The nanobody covers a mixed surface on a bacterial MmcQ/YjbR family DNA-binding protein: a patch of aromatic and aliphatic side chains, bordered by lysines and a basic C-terminal tail. The structures and binding effects described here may be plausible, but all are computed and none is measured.

Target: MKKPIAFSFVLDELFSIHPTVKPMFGCHAIYHGEKIVLITRNKPEHAYDNGVWVATTPEHHDSLKSEFPSLRSINLFGSKETAWQNIPAEADDFEEAVLKACAHICKGDKRIGKIPKAKKRKKS

Starting nanobody: QVQLQESGGGLVQPGGSLRLSCAASGTLSDIILMGWYRQAPGKERELVASIFAYGSADYAESVEGRFTISRDNVKNTLYLQMNSLKPEDTAMYYCRDILEDSWGQGTQVTVSS

Co-folded model of the target and the binder:
């Protein structure tokens, strides 16, 4: 059975970049071109990790945290530092923070988004 | 890029069981989200089961209760235990590093009497 897209209002906010969506059981990966920018998740299991996961890199976590105070690591990914940070669904500022992140994406914020390794082309 | 190789497919009778394996060339514990997909003739690939690094698993409704995905980070192997197999489970089965979009070559499962 197909599940609805969690926090689907992000697609409206990203309209100008023509986002594409790939479903993943209770999660939906949102792309700008070949870059994955967000994953949305809203499931009863592991609810601590529900929210909007922002694709980034460890170098940008501090600057993003200063703009998005509720950002936190994703427990489902284990104890390792990863490229992803969650805007949690339980945060008091959840919707405001997600709208701000979408605005950054639409403006081409280089801290957000990554190309999957299999799709990267080798440079000379 | 992680290299993935499936094995364990074959011919089995309805009601039977198979265990598929997916060997990863890298460190499986570094792979955030792994999945098994299947593609029946004339159909698109569909996600059957997925598992996060910390072991949380999800399943398609058509296989829930019959299939179990698991990972062995010591052996760098992802598994799909398939029980109570039905003819509609007949497909080519692929493992995938979902977030990095890496696919294996596939292993055939055929369920027929």
């Amino acid at each position: 059975m197909k599940k609805p897209i969690a926090f689907s209002f992000v697609l409206d906010e990203l309209f100008s970049i023509h986002p594409t969506v790939k479903p993943m059981f209770g999660c939906h990966a949102i792309y700008h071109g070949e870059k994955i920018v967000l994953i949305t998740r809203n499931k009863p299991e592991h609810a601590y990790d529900n929210g909007v996961w922002v694709a980034t890199t460890p170098e940008h976590h501090d600057s993003l945290k200063s703009e998005f105070p509720s950002l936190r690591s994703i427990n489902l990914f284990g104890s390792k530092e990863t490229a992803w940070q969650n805007i949690p669904a339980e945060a008091d500022d959840f919707e405001e923070a997600v709208l701000k992140a979408c605005a950054h994406i639409c403006k081409g914020d280089k801290r957000i988004g990554k190309i999957p390794k299999a799709k990267k082309r080798k440079k000379s | 890029q992680v290299q993935l190789q499936e094995s364990g497919g074959g011919l089995v009778q309805p009601g039977g069981s198979l265990r598929l394996s997916c060997a990863a060339s890298g460190t499986l514990s570094d792979i955030i989200l792994m999945g098994w997909y299947r593609q029946a003739p004339g159909k698109e690939r569909e996600l059957v089961a997925s598992i996060f690094a910390y072991g949380s698993a999800d399943y398609a409704e058509s296989v829930e209760g019959r299939f179990t995905i698991s990972r062995d980070n010591v052996k760098n192997t992802l598994y799909l235990q398939m029980n109570s197999l039905k003819p509609e489970d007949t497909a080519m089965y692929y493992c995938r590093d979902i977030l990095e979009d890496s696919w294996g070559q596939g292993t055939q499962v055929t369920v027929s009497s």

Numbering runs sequentially along each chain, without an antibody scheme. Every mutation is in the binder, and the starting design is the first lead.

## Mutant 1: Y59→E

The interface with the target after Y59→E is plausibly as stable as before. Tyrosine and glutamate alike only graze target F25 from this CDR2 position, so there seems little to gain or lose. The lead is unchanged.

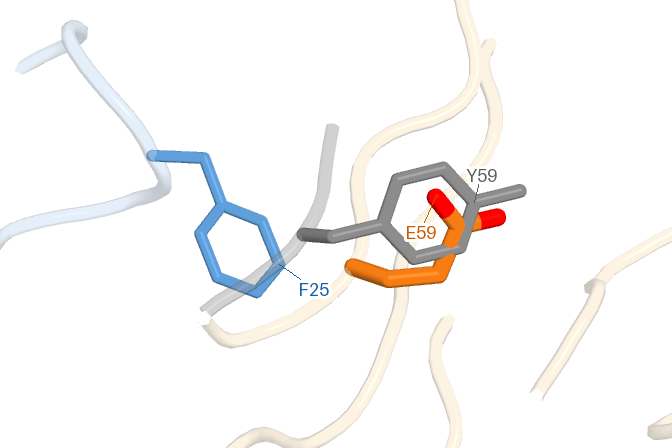
Y59→E beside target F25, with the old side chain gray, the new one orange and target residues blue. These views use one predicted model apiece and draw its polar contacts as dashes; some don't hold up in repeat predictions, and the text doesn't count them.

## Mutant 2: Y54→D

With Y54→D, predicted binding deteriorates sharply versus the current lead. Y54, in CDR2, lies against target L76 and G78 and shares a backbone hydrogen bond with L76. The mutant cannot be placed reliably, though a short, negative side chain may be a poor match here. Y54 stays.

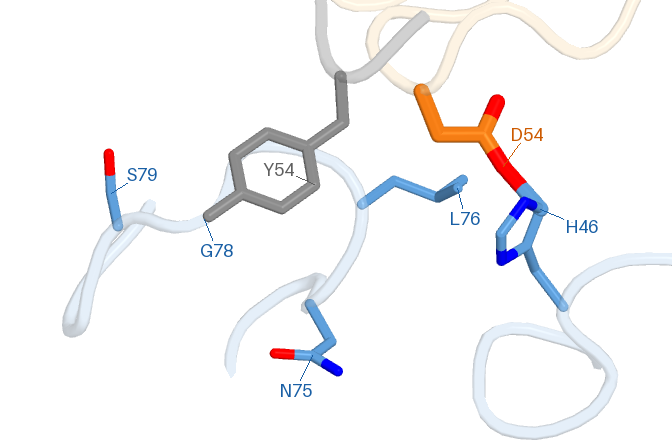
Y54→D with target H46, N75, L76, G78 and S79.

## Mutant 3: A53→G, Y54→D and D58→E

The variant carrying A53→G, Y54→D and D58→E has far lower predicted affinity and is dropped. In CDR2, G53 gives up alanine's contact with target F77 but hydrogen-bonds to the L76 backbone. D54 holds L76 and loses G78, while E58 preserves the F25 contact and K43 salt bridge. Y54→D is damaging alone, so it may account for the result.

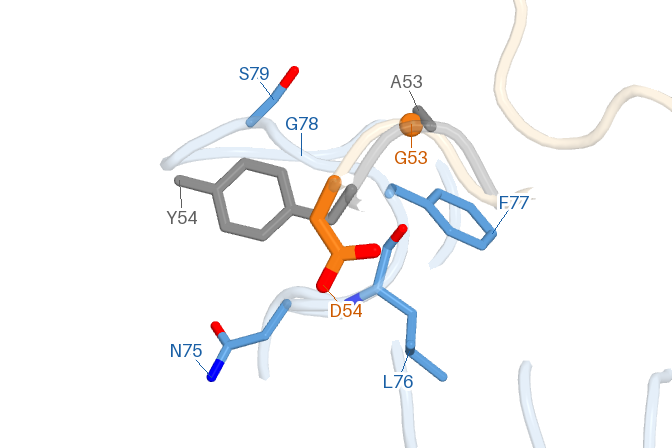
Y54→D and A53→G with target N75, L76, F77, G78 and S79.

## Mutant 4: D58→V

After D58→V, the interface is plausibly much less stable. Binder D58 rests against target F25 and forms a salt bridge with K43. Valine cannot pair with a lysine, which is a likely cause, although the mutant's position is too uncertain to confirm it. D58 is kept.

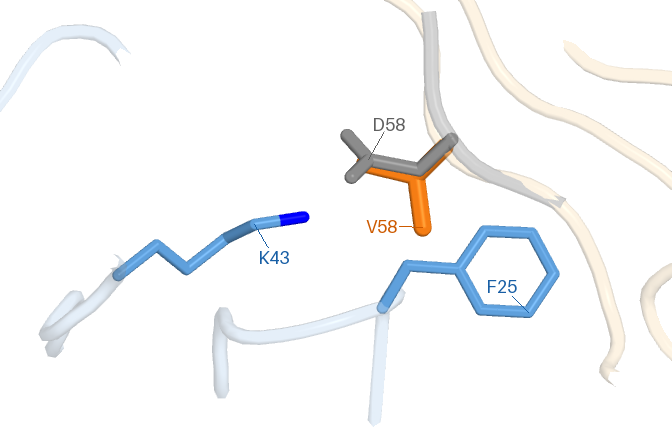
D58→V laid onto the earlier design's pose, with target F25 and K43.

## Mutant 5: D30→Y

D30→Y makes modelled binding far worse than the current lead's. D30, in CDR1, only brushes target K80, and no dependable arrangement emerges for the mutant. Losing a negative charge near a lysine could matter, but so faint a contact does not explain so large a drop. D30 remains.

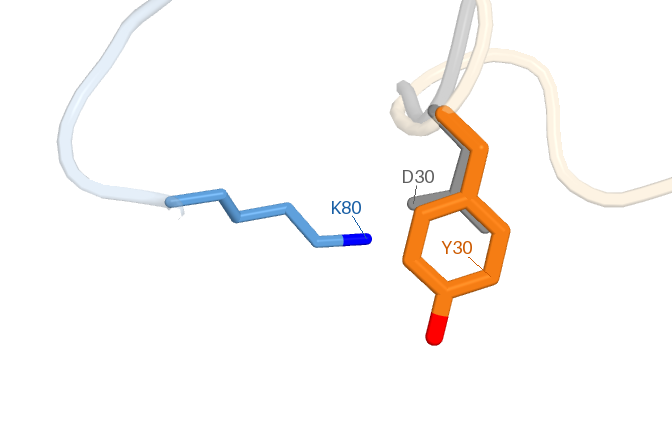
D30→Y laid onto the earlier design's pose, with target K80.

## Mutant 6: F52→D, E100→D and S102→A

Predicted affinity is far lower with F52→D, E100→D and S102→A, and none is kept. In the lead, F52 of CDR2 nestles against target W53, L76 and F77. In CDR3, E100 pairs with target K114 and hydrogen-bonds to the K117 and A118 backbone, while S102 skims A118. The mutant's geometry is uncertain. A charge in the hydrophobic cluster is a reasonable suspect, but the effects cannot be separated.

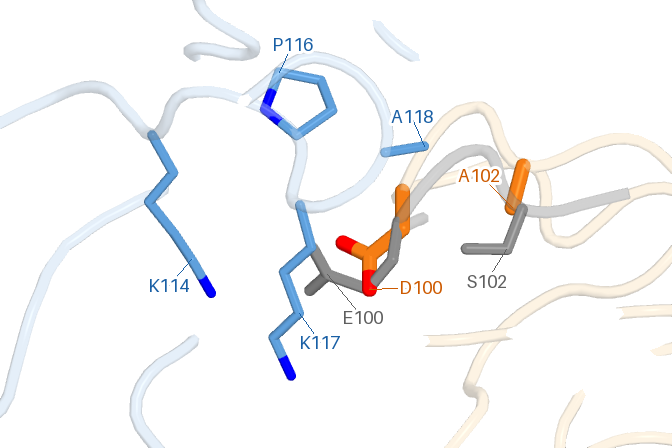
E100→D and S102→A with target K114, P116, K117 and A118.

## Mutant 7: Y54→R

The interface after Y54→R is plausibly more stable, and this becomes the current lead. Arginine retains tyrosine's contacts with target L76 and G78 and adds a hydrogen bond to the N75 backbone, though binder L33 loses touch with target M24. Backbone carbonyls welcome donors and can repel carboxylates, which may explain why arginine and aspartate fare so differently.

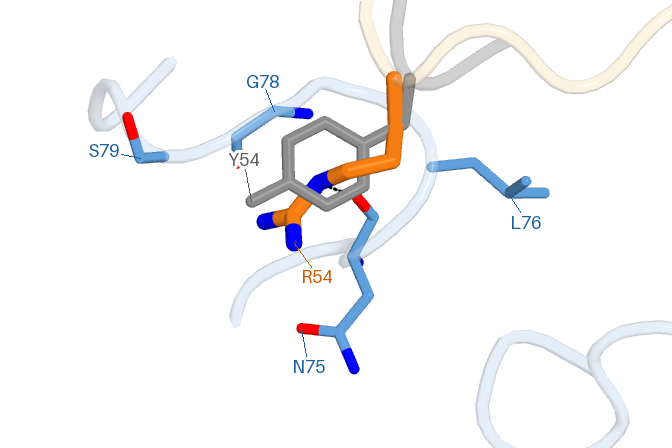
Y54→R with target N75, L76, G78 and S79.

## Mutant 8: L99→Y

With L99→Y, binding is predicted to fall far below the current lead's. L99, in CDR3, now lightly touches target I39, F77, W84 and P116. Tyrosine reaches only W84 and P116, and binder I32 loses target T82. The larger, more polar side chain may fit this mostly nonpolar site poorly. Leucine stays.

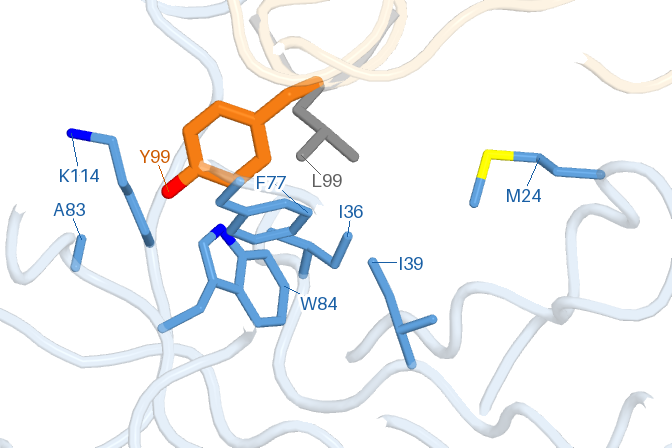
L99→Y with target M24, I36, I39, F77, A83, W84 and K114.

## Mutant 9: I32→D

The I32→D variant has higher predicted affinity and takes over as lead. Isoleucine at this CDR1 position meets target F77 and T82, whereas aspartate meets only F77. Binder L99 settles against F77, while binder D30 loses a salt bridge it has formed with K80. Better seating of L99 may help, but the contacts do not clearly explain the gain.

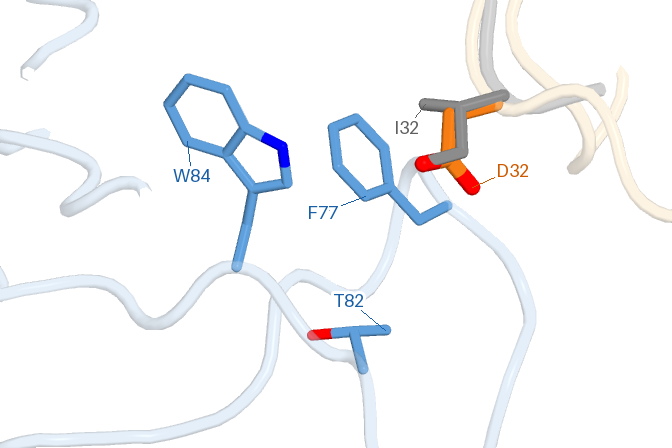
I32→D with target F77, T82 and W84.

## Mutant 10: D32→P, R54→T and Y59→M

After D32→P, R54→T and Y59→M, the interface is plausibly more stable, and all three pass into the new lead. P32 keeps target F77 and adds E81, and its ring may stiffen CDR1. T54 lies against target L76 and hydrogen-bonds to its backbone, without arginine's reach to N75 or G78. M59 still just grazes F25, and binder E100 loses its salt bridge with K114. No single mutation can take the credit.

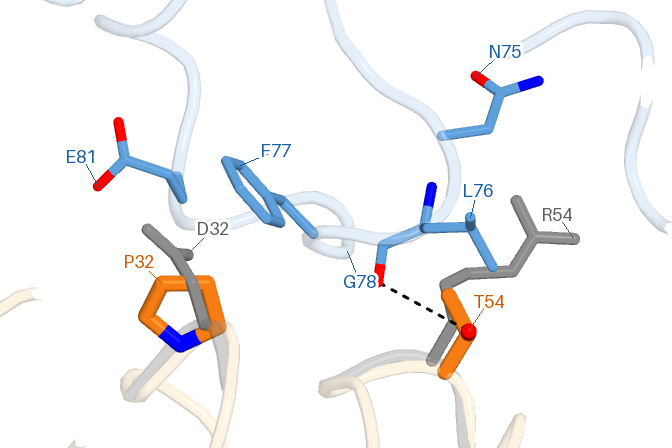
R54→T and D32→P with target N75, L76, F77, G78 and E81.

## Mutant 11: E100→D

E100→D weakens predicted binding versus the current lead, so glutamate stays. Both residues lie along target K117 and hydrogen-bond to the backbone of K117 and A118. The contacts do not account for the difference, though the shorter side chain may reach the tail less comfortably.

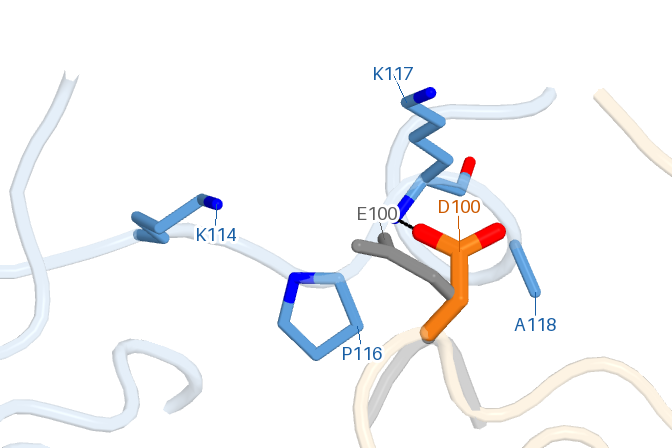
E100→D with target K114, P116, K117 and A118.

## Mutant 12: L33→M, F52→L and D58→N

The variant with L33→M, F52→L and D58→N has far lower modelled affinity and is set aside. M33, in CDR1, adds target F77 to its M24 contact. L52 holds only L76, losing W53 and F77, and neutral N58 keeps F25 but forfeits the K43 salt bridge. Binder P32, L47 and S56 also lose contacts, although E100 regains K114. The changes at 52 and 58 both look costly, but neither is isolated here.

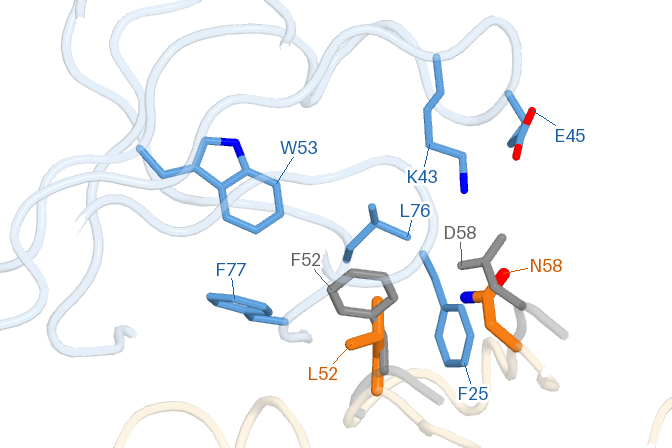
F52→L and D58→N with target F25, K43, E45, W53, L76 and F77.

## Mutant 13: F52→M

The interface after F52→M is plausibly less stable. Methionine still meets target L76 and F77 but misses W53, and binder S56 no longer leans on target H46. Hydrophobicity alone seems insufficient, and the broad aromatic ring probably fills this site better. F52 is retained.

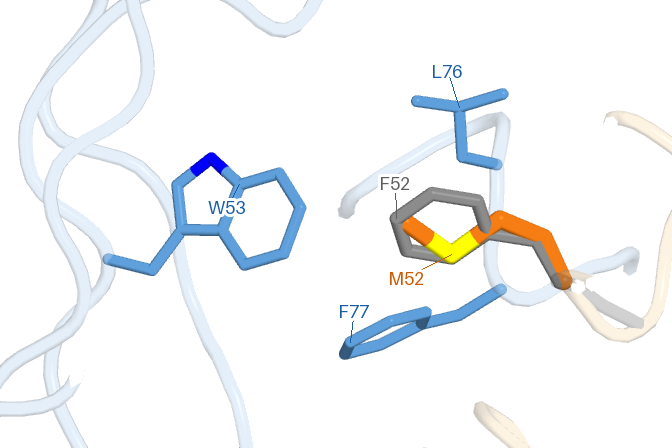
F52→M with target W53, L76 and F77.

## Mutant 14: P32→R, L33→Y and L99→V

With P32→R, L33→Y and L99→V, expected binding deteriorates greatly, and the lead stands. R32 keeps target F77 but loses E81. Y33 still meets M24, and V99 still meets F77 and W84. The wider change is that binder E100 lets go of target K117 and A118, suggesting that some part of this combination unsettles CDR3.

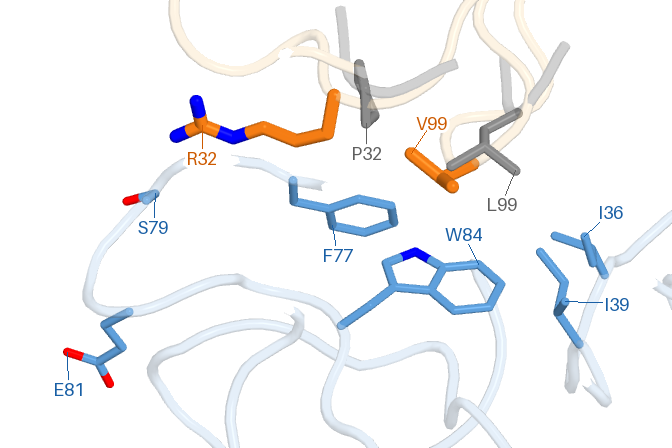
L99→V and P32→R with target I36, I39, F77, S79, E81 and W84.

## Mutant 15: D101→Y

Predicted affinity for the target is lower with D101→Y. D101, in CDR3, touches target P116 and forms a salt bridge with K119. Tyrosine keeps only P116, and neighboring E100 loses its backbone hydrogen bond with A118. The basic tail appears to prefer an acid here, and D101 stays.

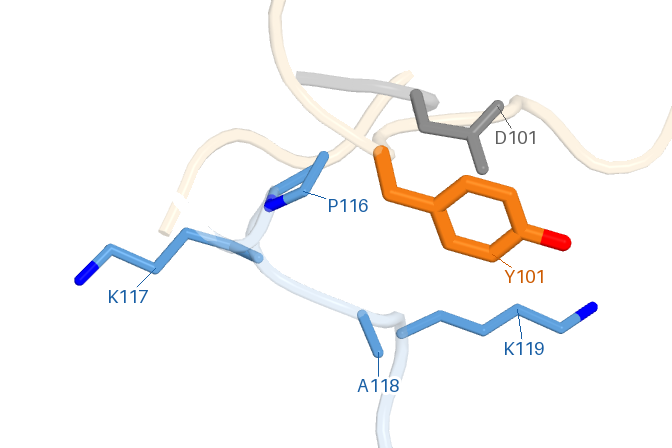
D101→Y with target P116, K117, A118 and K119.

## Mutant 16: D58→Y

After D58→Y, the interface is plausibly far less stable, so aspartate remains. Tyrosine preserves the contact with target F25 but cannot form the K43 salt bridge. Binder P32 also loses E81, while E100 regains K114. Valine, asparagine and tyrosine all lack the charge and all appear in poorly faring mutants, which points to the K43 pairing as important.

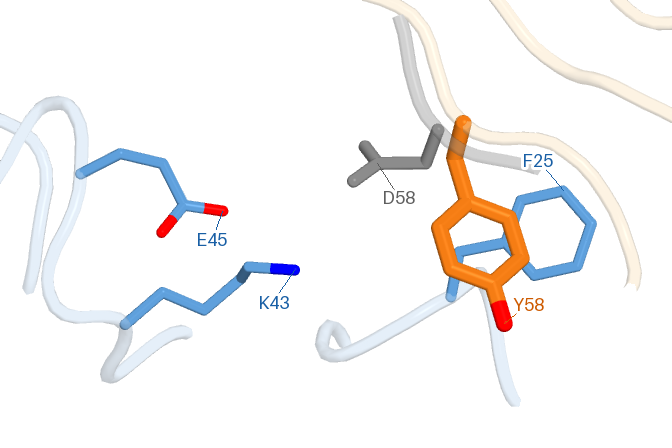
D58→Y with target F25, K43 and E45.

## Mutant 17: P32→I

P32→I lowers modelled binding versus the current lead, and proline is kept. Restoring the original isoleucine preserves target F77 but trades E81 for T82, and binder E100 recovers its K114 salt bridge. Both aspartate and proline outperform isoleucine in their respective backgrounds, so a compact residue may suit this position.

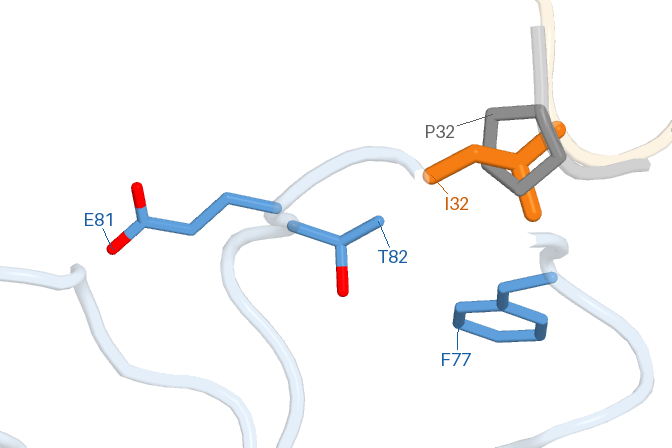
P32→I with target F77, E81 and T82.

## Mutant 18: L33→P

The L33→P variant has much lower predicted affinity and is not kept. Position 33 leaves target M24 for F25 and F77, and the whole nanobody shifts. Binder F52, A53 and I98 find new contacts, but P32 loses F77 and E81, and framework L47 loses M24. A second consecutive proline may distort the end of CDR1.

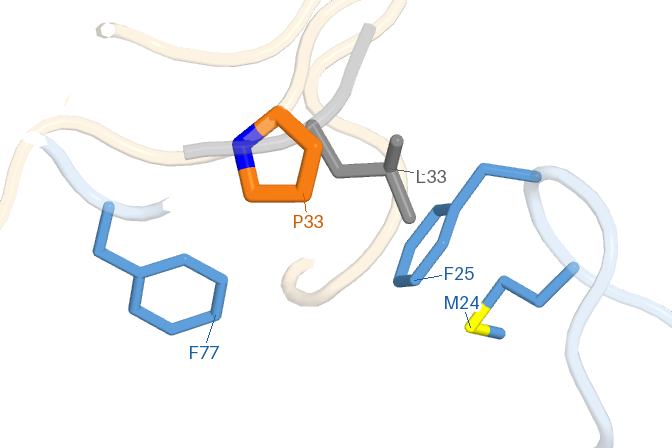
L33→P with target M24, F25 and F77.

## Mutant 19: L99→W

The interface after L99→W is plausibly much less stable, so the lead is unchanged. Tryptophan abandons target F77 and W84 for M24, I36 and I39. Binder I98 and E100 gain contacts, but P32 loses E81 and framework A60 loses F25. As with tyrosine, a large ring seems unable to sit where leucine does.

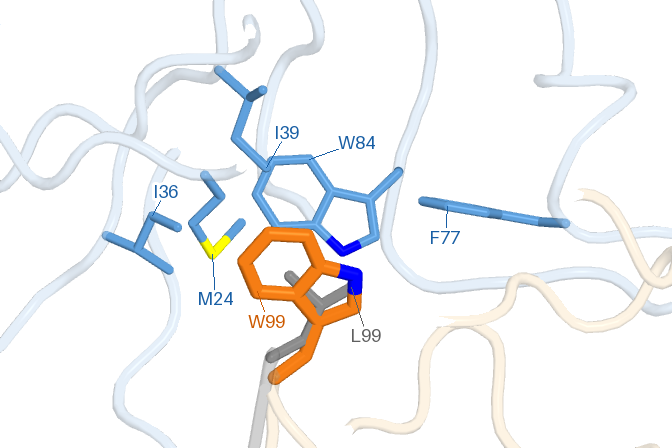
L99→W with target M24, I36, I39, F77 and W84.

## What the target wants

The best design overall is mutant 10, which differs from the start by I32→P, Y54→T and Y59→M. Its predicted binding is far better than the starting design's, and its interface is modelled with confidence.

Final nanobody: QVQLQESGGGLVQPGGSLRLSCAASGTLSDIPLMGWYRQAPGKERELVASIFATGSADMAESVEGRFTISRDNVKNTLYLQMNSLKPEDTAMYYCRDILEDSWGQGTQVTVSS

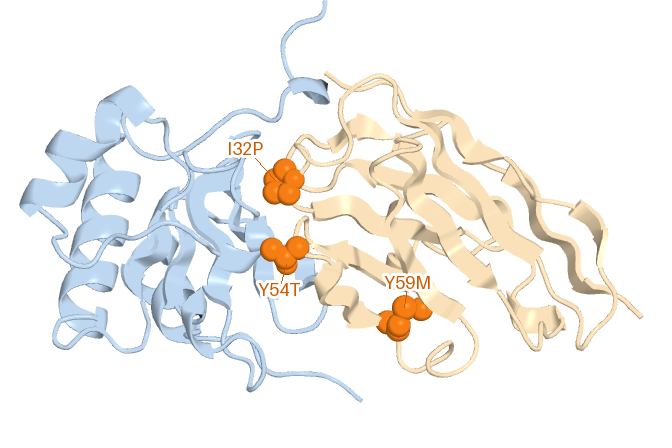
The whole final complex, with the target pale blue, the binder pale orange and side chains that differ from the start as orange spheres.

The predictions favor a closely fitted hydrophobic center. Binder position 52 is best served by phenylalanine against target W53, L76 and F77, and position 99 by leucine against F77 and W84. A compact residue at 32, here proline, also meets F77. Binder L33, L47, S50 and A60 cover target M24 and F25.

Around this center, the predictions favor acids facing the target's lysines: aspartate at binder 58 for K43, at 101 for K119 and, less clearly, at 30 near K80. Glutamate is preferred at 100, where it holds the tail's backbone. Position 54 appears to suit a hydrogen-bond donor directed at the backbone of target N75 or L76, such as arginine or threonine, although threonine appears only in combination. Position 59 seems tolerant.

The changes to avoid, by these predictions, are aspartate at 54, loss of the ring at 52, large aromatics at 99, proline at 33 and removal of the acids at 30, 58 or 101. A new contact is no guarantee of progress: the salt bridge between binder E100 and target K114 returns in several mutants predicted to bind less well, and the best design does without it.